Barstar, the bacterial inhibitor of the ribonuclease barnase, poses a mixed chemical problem. The largely helical site considered here is crowded with aspartates and glutamates, with aromatic and aliphatic side chains lying among them. An antibody has to cover this surface while compensating for the water it strips from the carboxylates. All structures and binding effects here are computed, and experiments might show something different.

Barstar sequence: MATVQLAGDRITDWDSFHTESAQAFGFPDFYGRNMDAWVDCLSYLRDDEGMCRFKLKPKEVLTIEISHSADLHKRLPDLVEDVEFCCTAINDRCEDYGEPPVIELVWK

Starting antibody Fv: VH: EVTLKESGPALVKPTQTLTLTCTFSGFSFNEPGLSVGWIRQPPGKALEWLANIHASDVKVYNPSLKNRLTISKDTSKNQVVLTMTNMDPVDTATYYCARKNDYGFDVWGQGTMVTVSS VL: DIQMTQSPSSLSASVGDRVTITCLASEDIYGNLAWYQQKPGKAPKLLIYAADNLESGVPSRFSGSGSGTDYTLTISSLQPEDFATYYCQQTLKIVTTFGGGTKVEIK

Modelled complex:
Amino acid sequence: MATVQLAGDRITDWDSFHTESAQAFGFPDFYGRNMDAWVDCLSYLRDDEGMCRFKLKPKEVLTIEISHSADLHKRLPDLVEDVEFCCTAINDRCEDYGEPPVIELVWK
Amino acid sequence: EVTLKESGPALVKPTQTLTLTCTFSGFSFNEPGLSVGWIRQPPGKALEWLANIHASDVKVYNPSLKNRLTISKDTSKNQVVLTMTNMDPVDTATYYCARKNDYGFDVWGQGTMVTVSS
Amino acid sequence: DIQMTQSPSSLSASVGDRVTITCLASEDIYGNLAWYQQKPGKAPKLLIYAADNLESGVPSRFSGSGSGTDYTLTISSLQPEDFATYYCQQTLKIVTTFGGGTKVEIK
């Protein structure tokens, strides 16, 4: 139901990734601009008091669409790998509670 | 005052499973941005990060050890538990638990020495 | 993963000396760098976070600097209690890594 787009061609390094993420997800002003903070901000999507603009219903999924992803994968493979690692960790929490994954990562 | 303290066996035989408990006090482990982690240090060697568990219950593991590690928490007991399977003499180290914010591990336990020997 | 290379691996200095320790990251870490002090038989203690912010209770003779891949811990006037091993840590990526350590010996 909920979808957010990140333009992969606007992501040229980790700094731009965190800028694009903070804007797209609506992270708080105190966002730490590291992947630990990224995970924390996205760990409460189905909770009443979250740290981003998305507040999901039970079993609702946030689809994260990242465009120009073939080029992004070539330029920043370690960034892509870390994003996938973090999304998996967030979804693994849902599985521990017997709930469906909360994030669907789509490389366009 | 924020404190963390490690407990568990001082001696483990090869192939056995190690279970370590971190008991903490002085902070609420339900605040966003906090995690508790485990770091080990072989005698005379550098620090190696093992795993973190976030206040949200999201868990992250060192990929080189992922198949051997399980981390969990019990907030009613103020505890974080690490289990490490298939222990080997190379796993002999001091094991620390520490609280992490977005910027680093700001409070550490005293550490517990675990020796893996026949 | 991001490798953190500390130099020197050890050094000897006199009380009152200015000491610098270098931490080199294998890629830009955007100031996501922490410094720890570890005295023999003790747990590490956070000194510096986010490259250049002094943790509460840490003496002002300690300072951090750097950007990109190159980071430095400075002790402006070495004291006898500063005998320790110092570690850097990158906190940019979810898989966090420590440097190999720099042992500081007095005299």
């Amino acid at each position: 139901m909920a979808t957010v787009q990140l333009a992969g061609d606007r992501i040229t390094d980790w700094d731009s990734f965190h800028t694009e993420s903070a804007q797209a997800f609506g992270f708080p002003d105190f966002y730490g601009r590291n992947m630990d903070a990224w995970v924390d901000c996205l760990s409460y999507l189905r909770d009443d008091e979250g740290m981003c603009r998305f507040k999901l219903k039970p079993k609702e999924v946030l689809t994260i669409e990242i465009s120009h992803s073939a080029d992004l994968h070539k330029r920043l493979p370690d960034l892509v790998e870390d994003v996938e690692f973090c999304c998996t960790a967030i979804n693994d929490r849902c599985e521990d509670y017997g709930e469906p994954p909360v994030i669907e990562l789509v490389w366009k | 005052e924020v404190t963390l303290k490690e407990s568990g066996p001082a001696l483990v035989k090869p192939t056995q499973t190690l279970t370590l408990t971190c008991t903490f006090s002085g902070f609420s482990f339900n605040e966003p941005g906090l995690s508790v982690g485990w770091i080990r240090q072989p005698p005379g060697k550098a620090l190696e990060w093992l795993a973190n568990i976030h206040a949200s219950d999201v868990k992250v593991y060192n990929p080189s050890l992922k198949n051997r590690l399980t981390i969990s928490k019990d907030t009613s007991k103020n505890q974080v538990v690490l289990t490490m399977t298939n222990m080997d003499p190379v796993d002999t180290a001091t094991y620390y638990c520490a609280r992490k914010n977005d910027y680093g591990f700001d409070v550490w336990g005293q550490g517990t020495m675990v020796t893996v020997s026949s | 993963d991001i490798q953190m290379t500390q130099s020197p691996s050890s050094l000897s200095a006199s009380v009152g000396d200015r000491v610098t320790i270098t931490c080199l990251a294998s890629e830009d870490i955007y100031g996501n760098l922490a410094w720890y002090q570890q005295k023999p038989g003790k747990a590490p203690k956070l000194l510096i976070y986010a490259a250049d912010n002094l943790e509460s209770g840490v003496p002002s003779r300690f300072s951090g600097s750097g950007s990109g891949t190159d980071y430095t811990l400075t002790i402006s006037s070495l004291q006898p209690e500063d005998f320790a091993t110092y570690y850097c840590q990158q906190t940019l990526k979810i898989v966090t890594t420590f440097g190999g350590g720099t042992k500081v010996e007095i005299k």

Numbering runs sequentially along each chain. Antibody residues are marked VH or VL, and unmarked residues belong to barstar. At the start, CDR-H2 lies against the stretch from F85 to Y97, CDR-H3 sits near N34 and D36, and CDR-L3 meets W14, M35 and D82. Each mutant is made from the best design so far and compared with it.

## Mutant 1: VH V60→Q

VH V60→Q brings a large predicted loss. The valine, in CDR-H2, rests against the ring of F85, and with glutamine the antibody cannot be placed reliably. A flexible, polar amide is probably a poor replacement for this compact nonpolar contact. Valine stays.

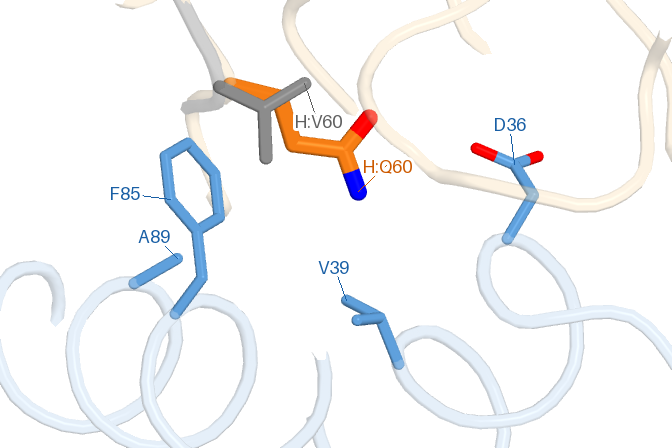
VH V60→Q laid onto the earlier pose, with the old side chain gray, the new one orange, and barstar's D36, V39, F85 and A89 blue. Throughout, dashed lines are the polar contacts of just the one model drawn; the text goes by what most predictions agree on, which may be fewer bonds.

## Mutant 2: VL I94→K

With VL I94→K, predicted affinity is much lower. This CDR-L3 isoleucine nestles among M35, D36, D82, F85 and C86. Lysine instead forms salt bridges with E81 and D82, in a different binding pose. The new charge pairs apparently cannot make up for the lost hydrophobic fit, and isoleucine is kept.

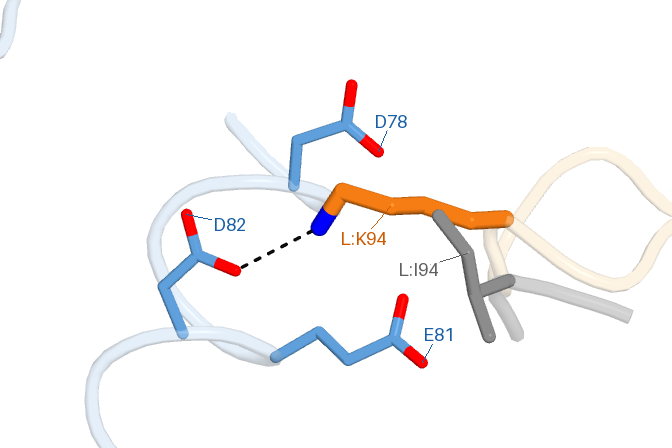
VL I94→K near D78, E81 and D82, with the old antibody laid onto the new pose.

## Mutant 3: VH D102→A

VH D102→A comes out far behind in the prediction. The CDR-H3 aspartate makes a backbone hydrogen bond to N34 but sits close to the like charges of D36 and D40. With alanine the antibody docks differently, and the residue touches P77. Removing the charge is evidently not enough, though the contacts do not explain why the pose shifts.

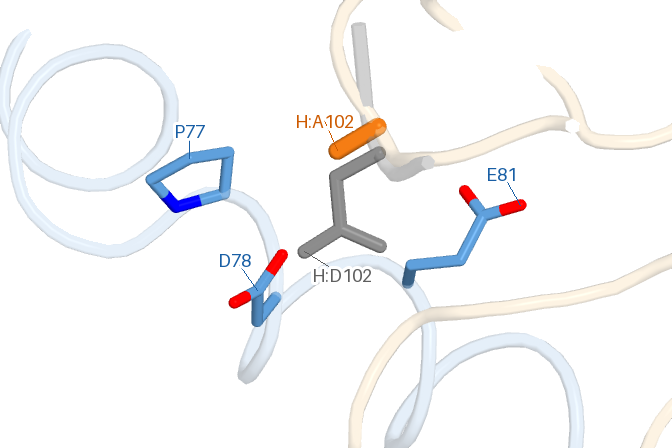
VH D102→A near P77, D78 and E81, with the old antibody laid onto the new pose.

## Mutant 4: VH V58→E

VH V58→E is computed to be strongly unfavorable. Valine fits between V39, A89, I90 and R93, whereas the glutamate mutant has no dependable binding geometry. Burying a carboxylate at this mostly nonpolar CDR-H2 contact likely costs more than any pairing with R93 could return.

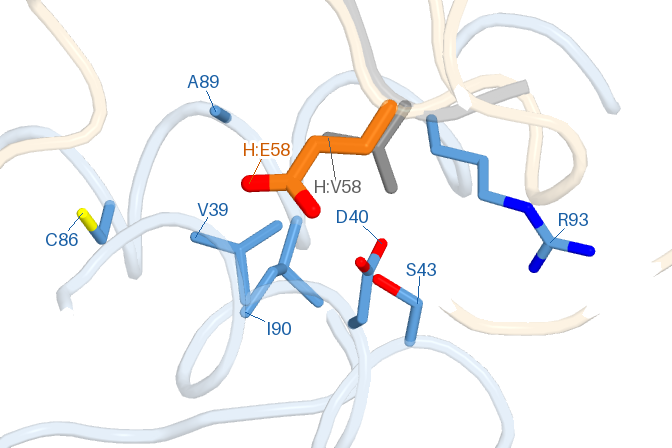
VH V58→E laid onto the earlier pose, among V39, A89, I90 and R93.

## Mutant 5: VH H54→V

VH H54→V leaves predicted affinity about the same. The CDR-H2 histidine hydrogen-bonds to D36 and D40, while valine makes no lasting contact. Elsewhere the VH G33 backbone bonds to D40 and VL K93 pairs with D78, which may offset the loss. Histidine is retained.

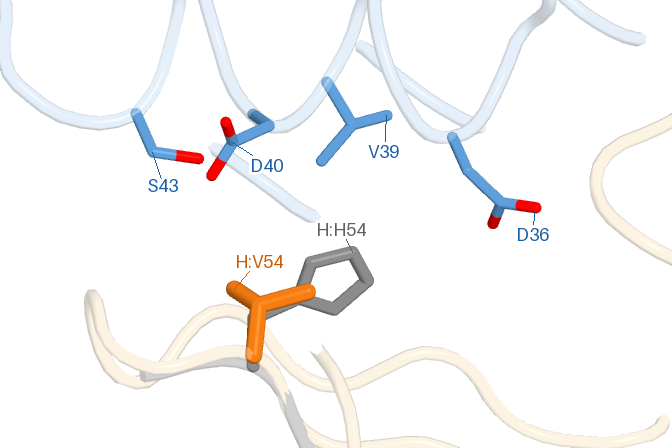
VH H54→V beside D36, V39, D40 and S43.

## Mutant 6: VH D57→L

VH D57→L is predicted to be harmless, though no improvement. Leucine keeps this CDR-H2 position against Y97 and also reaches D96, but gives up the aspartate's hydrogen bond to Y97. Neighboring VH S56 loses its backbone bonds to Y44 and R93. Added packing and lost polar contacts seem to cancel.

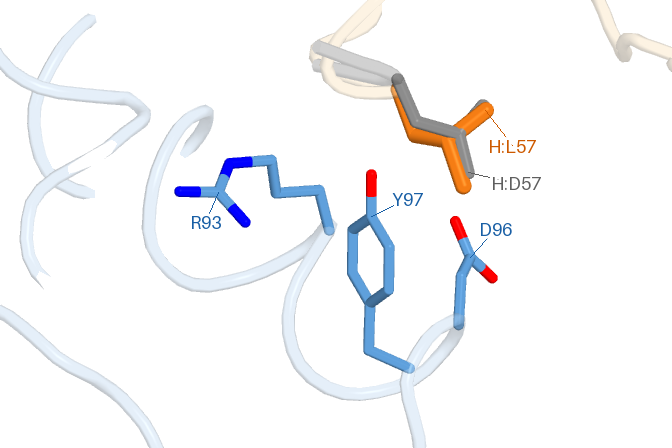
VH D57→L beside R93, D96 and Y97.

## Mutant 7: VH D102→K

VH D102→K comes out level in the prediction. Lysine might be expected to pair with D36 or D40, the acids near the original aspartate. Instead the pose changes and it lies against H73, P77 and V80, so the result says little about a positive charge at the original spot.

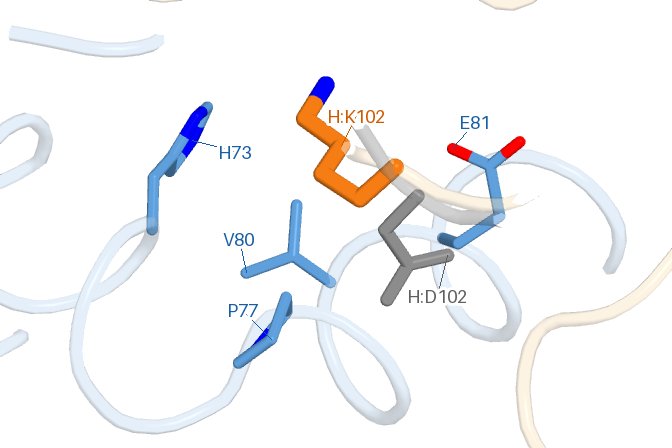
VH D102→K near H73, P77, V80 and E81, with the old antibody laid onto the new pose.

## Mutant 8: VH H54→Y

For VH H54→Y, the computed effect is neutral. Tyrosine preserves the hydrogen bond to D36 and takes over the V39 contact from VH V58, while D40 bonds to the VH G33 backbone instead. With histidine, valine and tyrosine faring alike, this position looks tolerant.

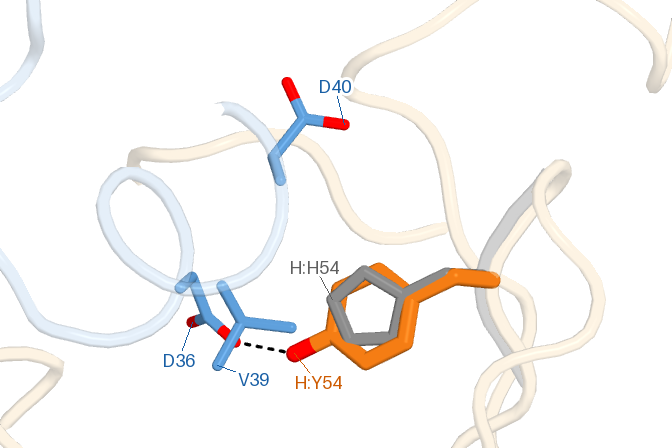
VH H54→Y beside D36, V39 and D40.

## Mutant 9: VH K59→S

VH K59→S gives neither a predicted gain nor a loss. The salt bridge from CDR-H2 to D96 disappears, and serine only grazes A89. That ion pair may be worth little, as is common where water competes for the charges. The starting antibody is still the best design so far.

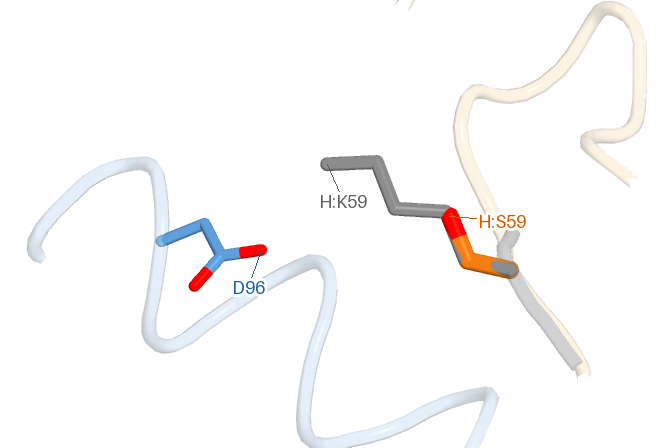
VH K59→S shown with D96.

## Mutant 10: VL K93→R

With VL K93→R, predicted affinity is much higher. The CDR-L3 lysine lies against W14 and D82 without a salt bridge. Arginine keeps those contacts and forms salt bridges with D78 and D82. Its broad guanidinium group probably spans these acids better than a lysine amine can. Elsewhere, D40 trades its hydrogen bond with VH H54 for one with VH G33. The substitution is carried forward.

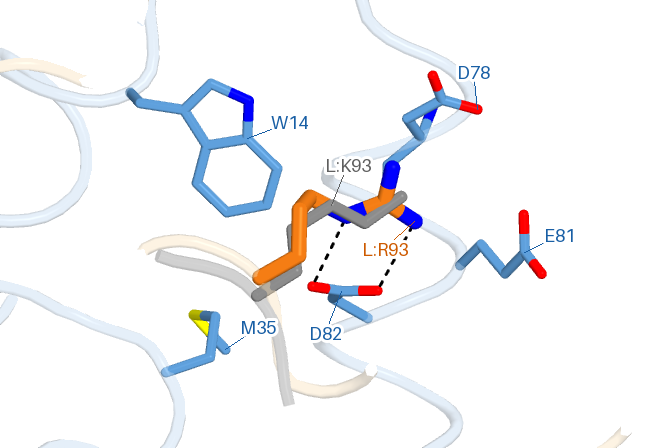
VL K93→R among W14, M35, D78, E81 and D82.

## Mutant 11: VL R93→G

VL R93→G is predicted to be very harmful. Glycine has no side chain to meet W14 or pair with D78 and D82, and the modelled complex becomes uncertain. This supports a central role for the arginine, although added loop flexibility may contribute too.

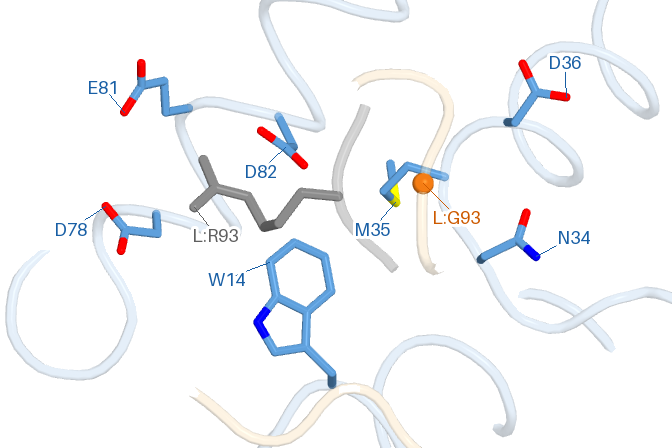
VL R93→G laid onto the earlier pose, near W14, D78, E81 and D82.

## Mutant 12: VH Y103→N

VH Y103→N makes little difference to predicted binding. The CDR-H3 tyrosine leans on G32, and asparagine finds no regular partner. Adjacent VH D102 loses its contacts with N34 and A37 but also moves clear of the charge on D36, possibly an even trade. Tyrosine stays.

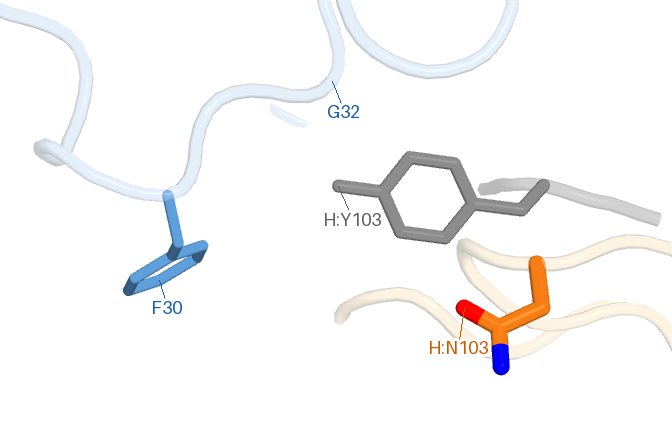
VH Y103→N beside F30 and G32.

## Mutant 13: VH D102→W

VH D102→W comes out ahead in the prediction. Tryptophan removes the like charge near D36 and D40 and keeps the backbone bond to N34. Its indole settles among F30, Y31, G32, D36, A37, C41 and M51 and hydrogen-bonds to D40, as VH H54 does again. Since alanine and lysine also remove the acid without benefit, albeit before VL K93→R, filling this pocket likely matters more than charge relief alone. This becomes the best design so far.

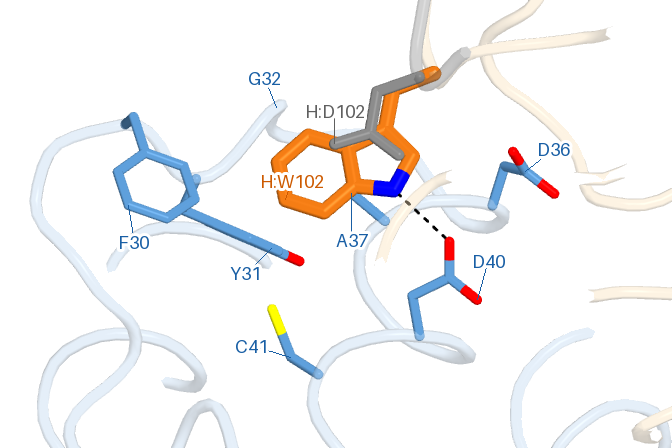
VH D102→W among F30, Y31, G32, D36, A37, D40 and C41.

## Mutant 14: VH Y103→F

Predicted affinity holds steady with VH Y103→F. Phenylalanine rests on G32 just as tyrosine does, suggesting that the hydroxyl adds little. The substitution is not adopted.

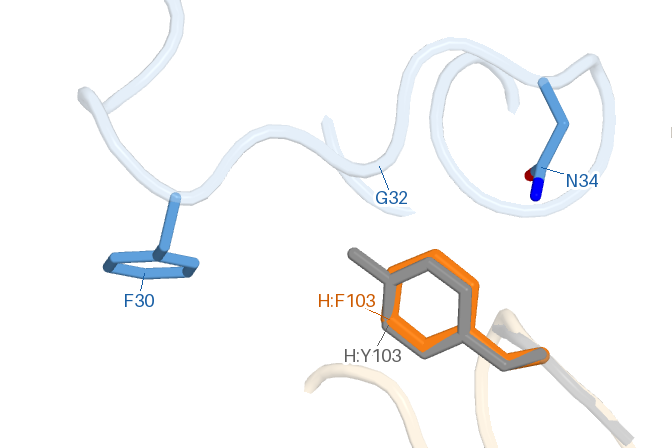
VH Y103→F beside F30, G32 and N34.

## Mutant 15: VH A55→V

VH A55→V is computed to be neutral. Either side chain at this CDR-H2 position merely brushes Y44. The VH S56 backbone bond to Y44 and the packing of VH D57 against Y97 are lost at no evident cost. Alanine remains.

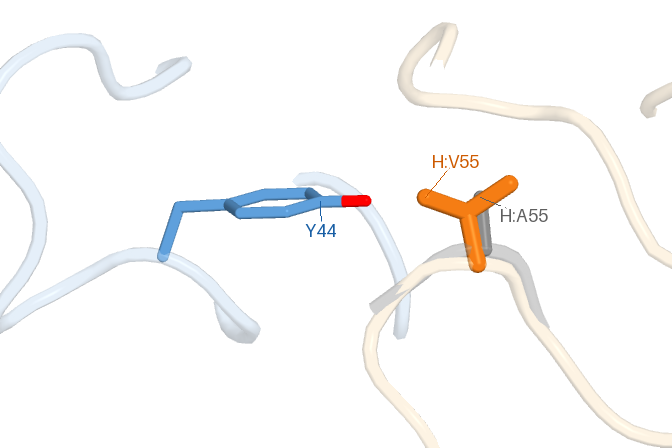
VH A55→V beside Y44.

## Mutant 16: VH W102→Y

VH W102→Y produces a predicted loss. Tyrosine keeps the hydrogen bonds to N34 and D40 and still touches A37, but no longer lies against F30, Y31, G32, D36, C41 or M51. VH H54 also loses its bond to D40, and VH V58 its contact with I90. The smaller ring appears to leave the pocket underfilled, and tryptophan is kept.

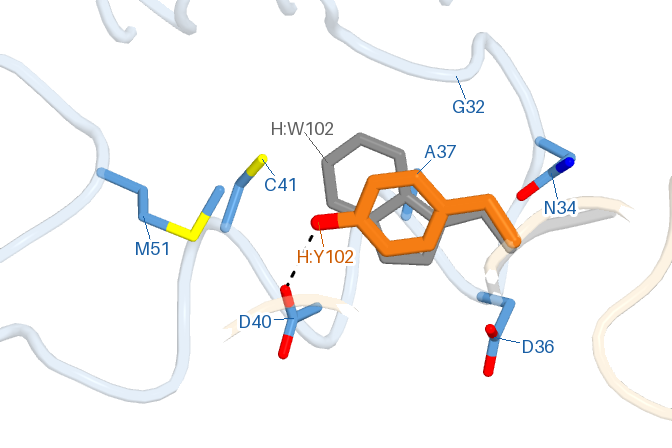
VH W102→Y among G32, N34, D36, A37, D40, C41 and M51.

## The final design and what barstar favors

The best design overall carries VL K93→R and VH D102→W. Its predicted affinity is much higher than that of the starting antibody, and its interface is modelled with confidence.

Final antibody Fv: VH: EVTLKESGPALVKPTQTLTLTCTFSGFSFNEPGLSVGWIRQPPGKALEWLANIHASDVKVYNPSLKNRLTISKDTSKNQVVLTMTNMDPVDTATYYCARKNWYGFDVWGQGTMVTVSS VL: DIQMTQSPSSLSASVGDRVTITCLASEDIYGNLAWYQQKPGKAPKLLIYAADNLESGVPSRFSGSGSGTDYTLTISSLQPEDFATYYCQQTLRIVTTFGGGTKVEIK

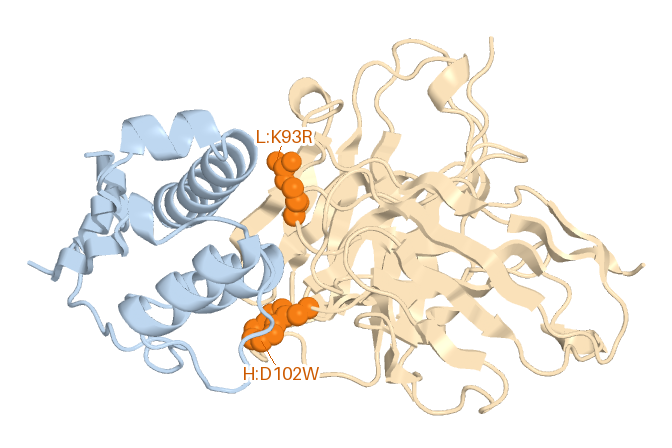
The final complex, with barstar pale blue, the antibody pale orange, and the substituted side chains VL R93 and VH W102 as orange spheres.

The predictions favor side chains that pack closely while also satisfying barstar's acids. At VL 93 that means arginine, which lies against W14 and, in the final model, pairs with D78, E81 and D82. At VH 102 it means tryptophan, which fills the pocket by F30, A37 and M51 and hydrogen-bonds to D40. The nonpolar patch around F85, C86, A89 and I90 appears best served by the branched hydrophobic residues VH V58, VH V60 and VL I94. VH positions 54, 55, 57, 59 and 103 tolerate the substitutions tried, without predicted gain.

The predictions argue against putting polar or charged groups on the nonpolar patch, removing the side chain at VL 93, or shrinking the ring at VH 102. Nor does positive charge help simply because barstar is acidic: lysine at VL 94 or VH 102 changes the pose with no predicted benefit.